Q: Which surface of the target does the binder cover?

A: The target is a NUDIX domain-containing protein from the Asgard group of archaea. The minibinder lies across its C-terminal strands, a neighbouring helix and nearby loops, mainly using its own second helix. All structures and binding outcomes here are computer predictions, not measurements.

Q: The target sequence is: MSETKSRILNVVVAGIRDTVENKWLLIRRERGDYIGKWALVGGKLEFGETIKEACLREVLEETNLRVKWEKQTAIINERLIDHNTKKQLKQFLIFLAETTVKAGKVKETDEGNLSWFSEEEIRNMKRDIIPSDFFMLTNILIPNNQFPETIEIDMIQNGNELYIAKIVNQNET

The starting binder, our first incumbent, is: SARELQERLLEALDKRFEELDERLEKTTDEADRKRIQERITAVLYARQELTIFFFQFRRAGMTGGEIDEFVARVREVLRAIQ

Predicted starting complex, target first:
């Protein structure tokens, strides 16, 4: 009997900003959830790590960049719901952080798909970026906002369509 | 109020989605199905944009520039549900 289908994944997600060019680093998903979409760099919090340690480790592993930790900007509780069955497919508890680097240079790799994007480019990529990551970029990271309260996001998957159905902070009804 | 406006707009978009989804189920011509699917996608992204904007509005209120952007997005939603 598989019970792994009902667990919450604790993840760290990093906004990585190049302070010289004022651009943000995204990775195109090639494996796992949301294949083909652009996303912020991140991964699972491992047993024994602080949030900062997990963030810096994931950034180094995925990008080879050594970034400066600036701050945690938000906690997001994201539920992914299937449109047709109405069942919850996944849940992510996301610790969102801002990090910076000067003149960050990334190489094409076999994973291959790191690119720097300007604010203007990101705002024109709403269909190409994972919807919750798009919200994090446009509403938290780029405007330099910080949310002390947990943000609750419901995402719906309907075939190849993926969209945000609900966003509230934890104190809203 | 802003909450009541959001609820009406989201309800209208949800109704439009359901109409398009029902029409898609009844349509067999592949070109027509593709056009309906593109319209469904547009309605869903308009719904997402409104959800994000109303979240921001509830948190911070609005400046003059934000009001103009909000009005533009309301107009965009209204076009999507025609």
């Amino acid at each position: 009997m598989s019970e792994t289908k009902s667990r919450i994944l604790n993840v760290v997600v990093a906004g990585i900003r190049d302070t010289v060019e004022n651009k943000w680093l995204l990775i195109r998903r090639e494996r796992g959830d949301y294949i083909g979409k652009w996303a912020l760099v991140g991964g699972k919090l491992e047993f024994g790590e602080t949030i900062k340690e997990a963030c810096l480790r994931e950034v180094l592993e995925e990008t080879n960049l050594r970034v400066k930790w600036e701050k945690q900007t938000a906690i997001i509780n994201e539920r992914l719901i299937d449109h047709n069955t109405k069942k919850q497919l996944k849940q992510f508890l996301i610790f969102l952080a801002e990090t910076t680097v000067k003149a960050g240079k990334v190489k094409e790799t076999d994973e291959g798909n790191l690119s720097w994007f300007s604010e203007e480019e990101i705002r024109n990529m709403k269909r190409d970026i994972i919807p919750s990551d798009f919200f994090m970029l446009t509403n938290i990271l780029i405007p330099n906002n910080q949310f002390p309260e947990t943000i609750e996001i419901d995402m719906i998957q309907n075939g190849n369509e993926l969209y945000i159905a609900k966003i509230v902070n934890q104190n809203e009804t | 109020s802003a909450r009541e406006l959001q609820e009406r707009l989201l309800e209208a978009l949800d109704k439009r989605f359901e109409e398009l989804d029902e029409r898609l189920e009844k349509t067999t011509d592949e070109a027509d199905r593709k056009r309906i699917q593109e319209r469904i996608t547009a309605v869903l992204y308009a719904r997402q944009e409104l959800t994000i904007f109303f979240f921001q509005f509830r948190r911070a209120g609005m400046t003059g520039g934000e009001i103009d952007e909000f009005v533009a997005r309301v107009r965009e939603v209204l076009r999507a549900i025609q």

Trial 1 makes the binder replacements I52A, F55K and R58E. I52 touches target F135, F55 fills a hydrophobic patch including F135, F147 and I167, and R58 pairs with E172. Are they expected to increase affinity?

A: No, a large decrease is expected, with no reliable docking. Removing hydrophobic bulk and facing E172 with a like charge could both contribute.

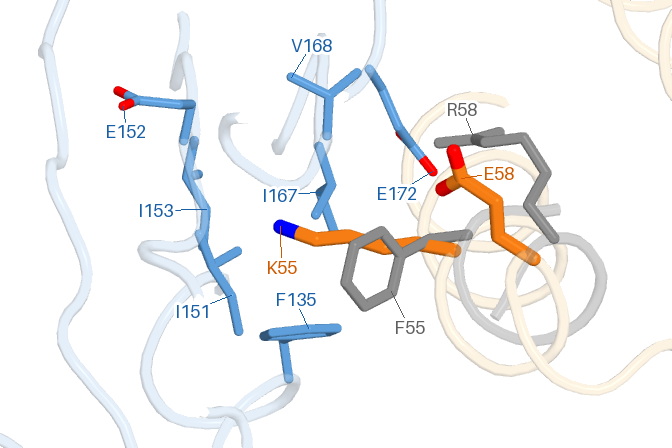
F55K and R58E, overlaid on the incumbent's pose near target F135, I167 and E172, with old side chains gray, new ones orange and target residues blue. Dashes in these pictures mark polar contacts in a single prediction; the text counts only contacts that most of the models share.

Q: Trial 2 tries R58K and R59M. R58 also hydrogen-bonds to target I167's backbone, and R59 rests on F147. True or false: they strengthen binding.

A: False; predicted binding is essentially unchanged. K58 keeps the salt bridge without the backbone bond, and M59 touches F147 and N169, suggesting that position 59 needs no charge.

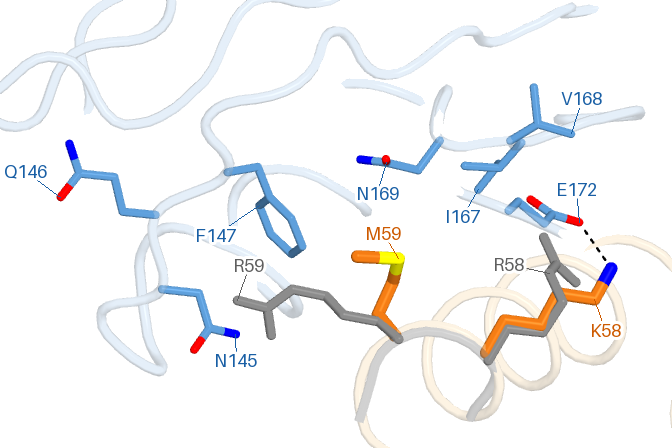
R58K and R59M near target F147, N169 and E172.

Q: Trial 3 combines R3E, I52Y and R59K. R3 grazes target T173, while I52 and R59 meet F135 and F147. How does it look?

A: Poor; predicted binding deteriorates sharply, leaving no dependable pose. Tyrosine may crowd the space beside F135, but its effect is not isolated.

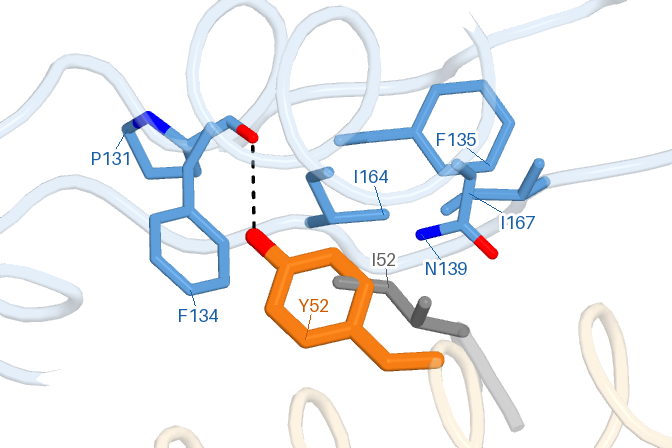
I52Y near target F134, F135 and I167.

Q: Trial 4 has L44G, R47H and Q48N. L44 touches target E161 and Y163; R47 and Q48 hydrogen-bond to the backbones of A165 and I164. Does it bind more strongly than the incumbent?

A: No, predicted binding roughly matches it. G44 only brushes Y163, but H47 and N48 both contact that ring and bond to I164's backbone, perhaps compensating.

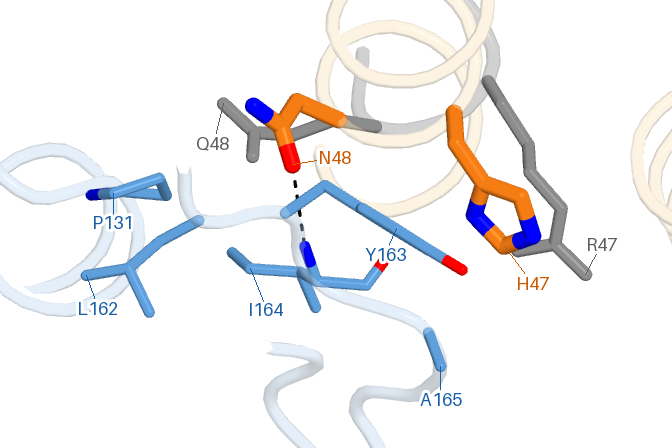
R47H and Q48N near target P131, Y163 and I164.

Q: Trial 5 makes Q48R and E49V, where Q48 bonds to target I164 and E49 pairs with K126. Say what they do to the interaction.

A: They loosen it greatly in the prediction, and placement becomes uncertain. Removing an acid and adding a base near K126 is probably unfavorable.

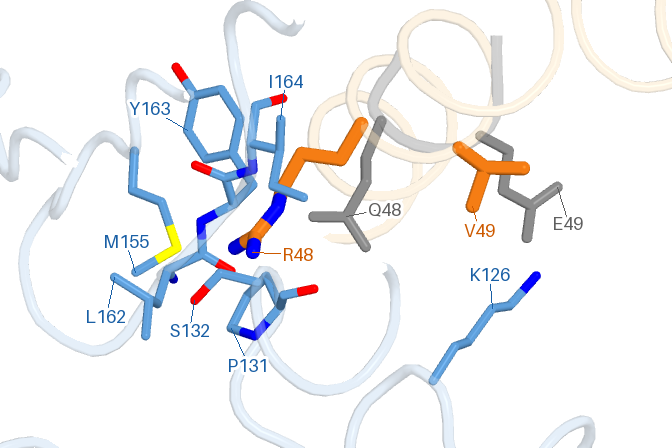
Q48R and E49V, overlaid on the incumbent's pose near target K126 and I164.

Q: Trial 6 tries A2I and A72R, at positions without lasting target contact. Should they go into affinity maturation?

A: They are optional; predicted binding seems unaffected. Neither new residue engages the target, so the incumbent stays.

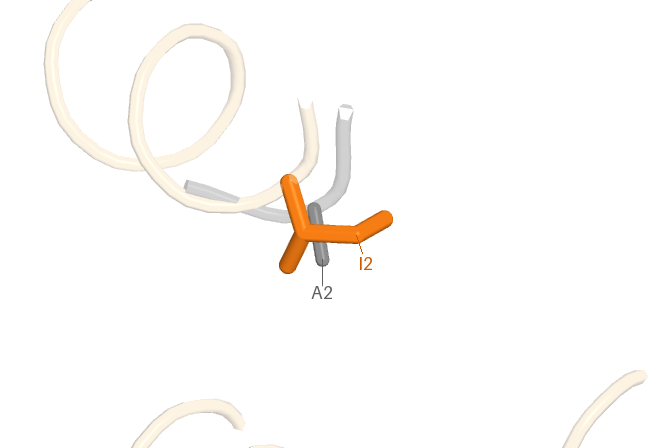
A2I, with no target residue nearby.

Q: Trial 7 brings D21E, L44M and T51V. D21 has no stable contact, L44 touches target E161 and Y163, and T51 touches K166 and I167. Is an affinity increase expected?

A: Yes, an increase is expected, and all three enter the incumbent. E21 hydrogen-bonds to target H83, M44 keeps leucine's partners, and V51 adds A165. Longer reach at 21 and a nonpolar surface at 51 may both help.

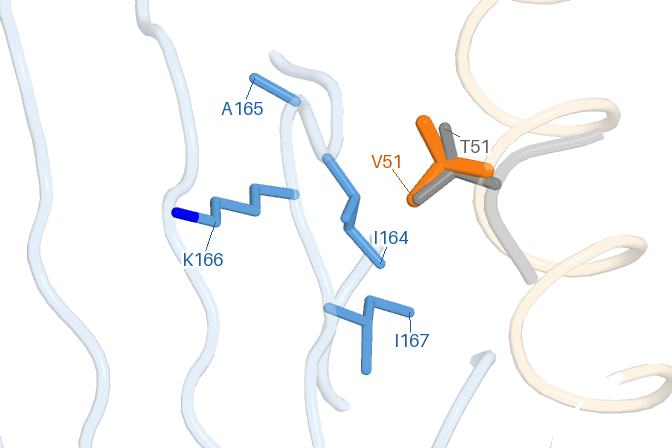
T51V against target A165, K166 and I167.

Q: Trial 8 pairs E49L with R59K, changing the partners of target K126 and F147. True or false: binding strengthens.

A: False; predicted binding gets much weaker, with no trustworthy arrangement. Losing the K126 salt bridge again is a plausible cause, though R59K also appeared in an earlier steep decline.

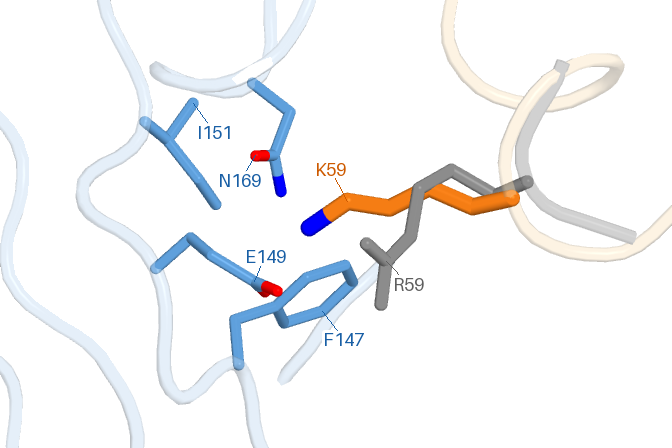
R59K, overlaid on the incumbent's pose near target F147 and N169.

Q: Trial 9 makes Q48D and R58H. Q48 touches target Y163 and bonds to I164; R58 holds I167 and E172. How does this look?

A: Poor; predicted binding deteriorates. D48 keeps the backbone bond and pairs with K126 and R127, but binder E49 loses K126, and H58 scarcely reaches E172. The new salt bridges apparently do not repay those losses.

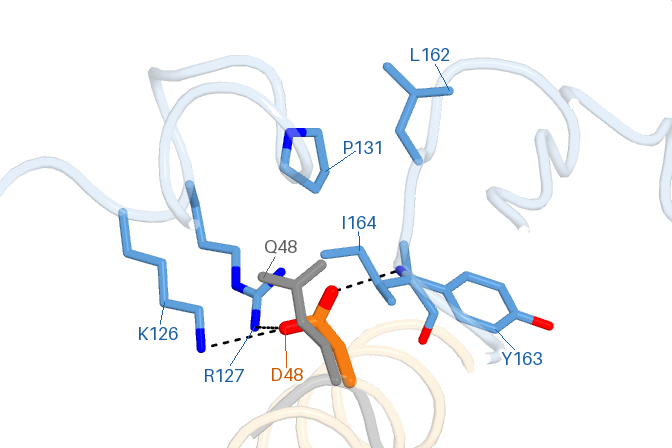
Q48D near target K126, R127 and I164.

Q: Trial 10 tries A42I and R59F. A42 has no persistent contact, and R59 lies on target F147. Does stronger binding result?

A: No, predicted binding about equals the incumbent's. I42 finds no partner, while F59 still meets F147, seemingly doing arginine's job.

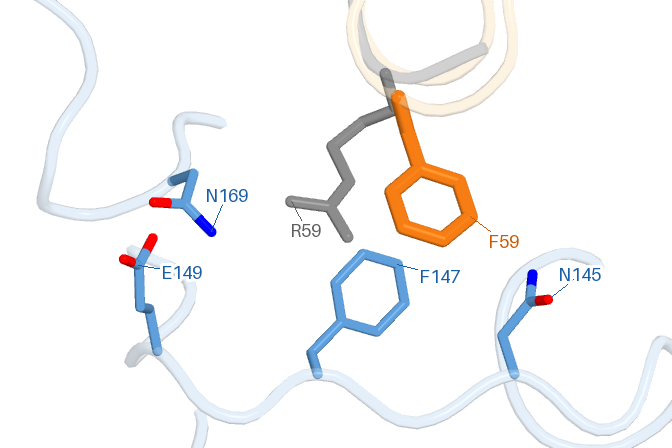
R59F beside target F147 and N169.

Q: Trial 11 introduces F17P and Q48P. F17 leans on target H83, and Q48 bonds to I164. What happens to the interaction?

A: It is predicted to loosen drastically, with no settled pose. Proline lacks the backbone NH that helices rely on, so both binder helices may be distorted.

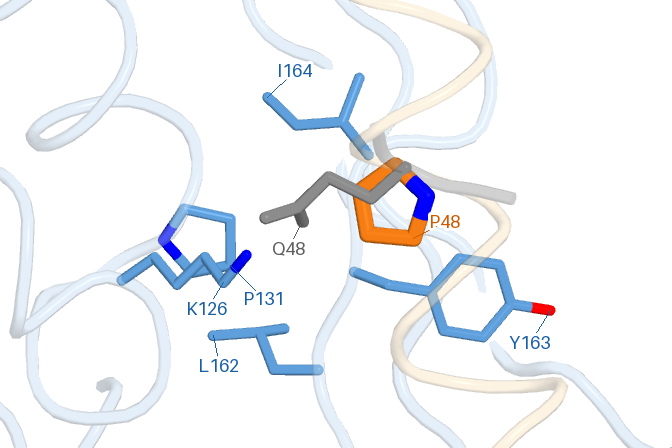
Q48P near target Y163 and I164.

Q: Trial 12 combines Y45Q, F55H and Q56M. Y45 touches target R127, F55 occupies the hydrophobic patch, and Q56 hydrogen-bonds to N139. Should these advance?

A: No; they seem to undermine predicted binding severely, and docking is unreliable. A more polar residue at 55 is again suspect, although the other replacements also remove useful chemistry.

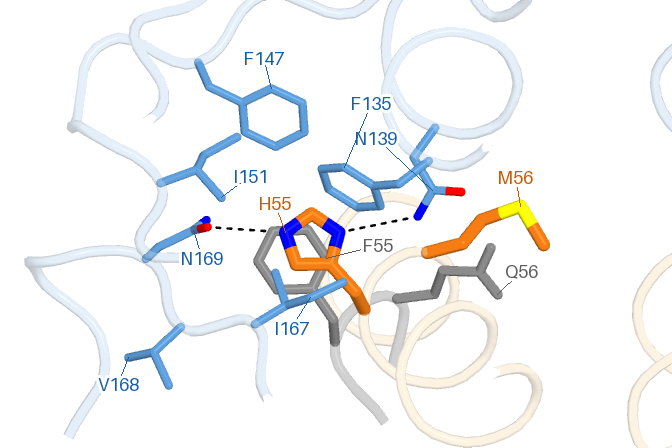
F55H and Q56M near target F135, N139 and F147.

Q: Trial 13 makes R47I and E49D. R47 bonds to target A165's backbone, and E49 pairs with K126. Is affinity expected to rise?

A: Yes, a rise is expected, and both join the incumbent. I47 trades the hydrogen bond for contact with Y163, and D49 keeps the salt bridge. Binder M44 also reaches N158 and Y45 bonds to E161, suggesting a snugger fit.

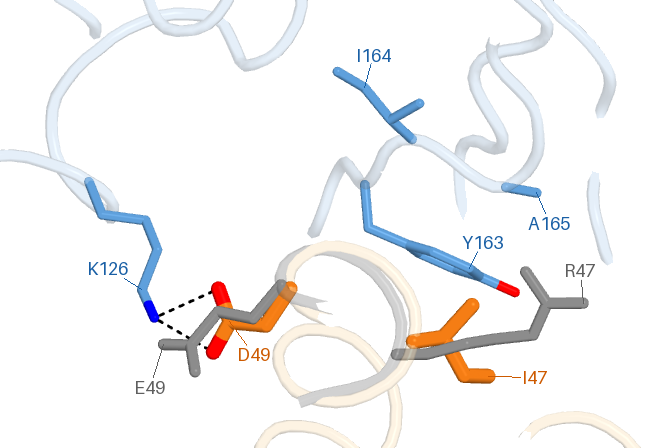
R47I and E49D near target Y163 and K126.

Q: Trial 14 tries L10K and A42D. L10 has no regular contact, and A42 just skims target R127. True or false: they strengthen binding.

A: True, predicted binding improves, and both are carried forward. D42 forms a salt bridge with R127, while K10 has no steady partner. The charge pair is the likelier reason, though it is not tested alone.

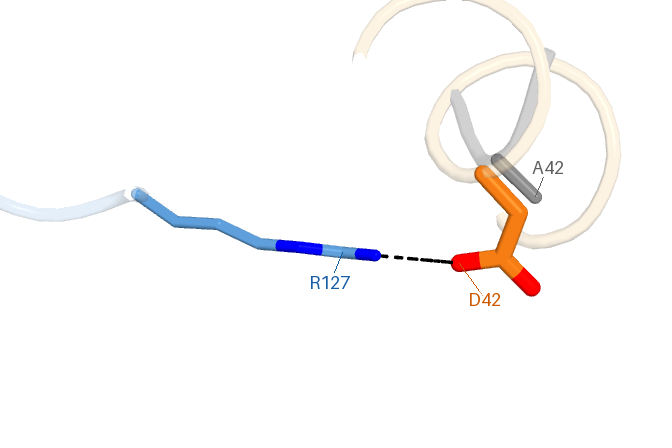
A42D beside target R127.

Q: Trial 15 has S1G, E4A and D14N, all at positions lacking stable contact. How do they look?

A: Unremarkable, with predicted binding unchanged. None engages the target, and a new bond from binder K10 to A165's backbone brings no evident benefit.

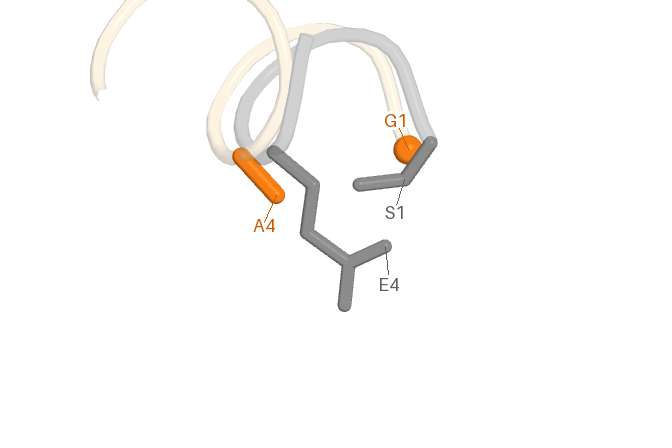
S1G and E4A, with no target residue nearby.

Q: Trial 16 makes T41V and T63Q. T41 now only brushes target R127 and E161, and T63 sits in a loop without steady contact. Do they outdo the incumbent?

A: No, predicted binding is about level. V41 rests against E161, apparently to little effect, and Q63 stays uninvolved.

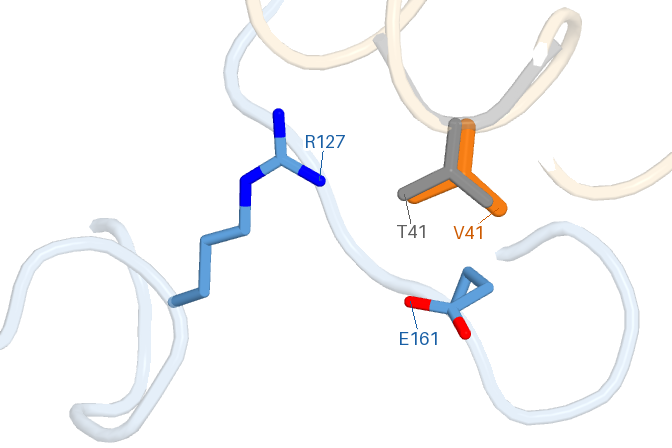
T41V near target R127 and E161.

Q: Which design is best overall?

A: The incumbent from trial 14, carrying L10K, D21E, A42D, L44M, R47I, E49D and T51V. It has a confidently modelled interface and is predicted to bind far better than the start: SARELQERLKEALDKRFEELEERLEKTTDEADRKRIQERITDVMYAIQDLVIFFFQFRRAGMTGGEIDEFVARVREVLRAIQ

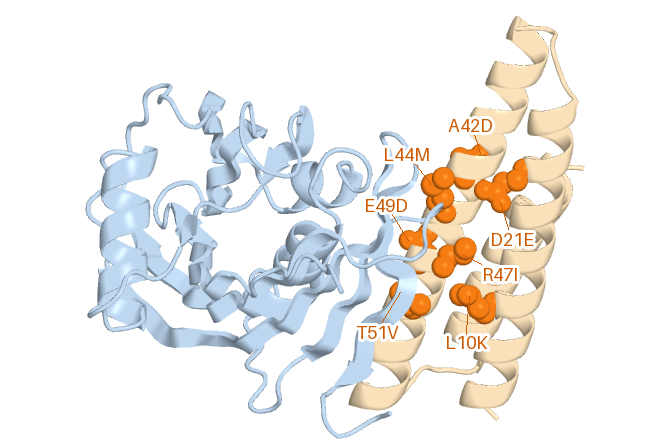
The final complex, with the target pale blue, the binder pale orange and side chains that differ from the start as orange spheres.

Q: What does this target want from a binder?

A: The predictions favor an intact helix with nonpolar side chains along the target's strands: M44 and I47 on Y163, V51 on I164, A165 and I167, and F55 among F135, F147 and I167. Polar partners surround these: acids at binder positions 42 and 49 for R127 and K126, an amide at 48 for I164's backbone, and arginine or lysine at 58 for E172. Binder Y45, Q56 and E21 hydrogen-bond to E161, N139 and H83, and F17 rests on H83 and Y163. Position 59 covers F147 with arginine, methionine or phenylalanine.

The predictions discourage helix prolines, polar residues at 55, nonpolar ones at 49, arginine or aspartate at 48, alanine or tyrosine at 52, glutamate or histidine at 58, and lysine at 59. Each comes with other replacements, so individual blame remains an inference.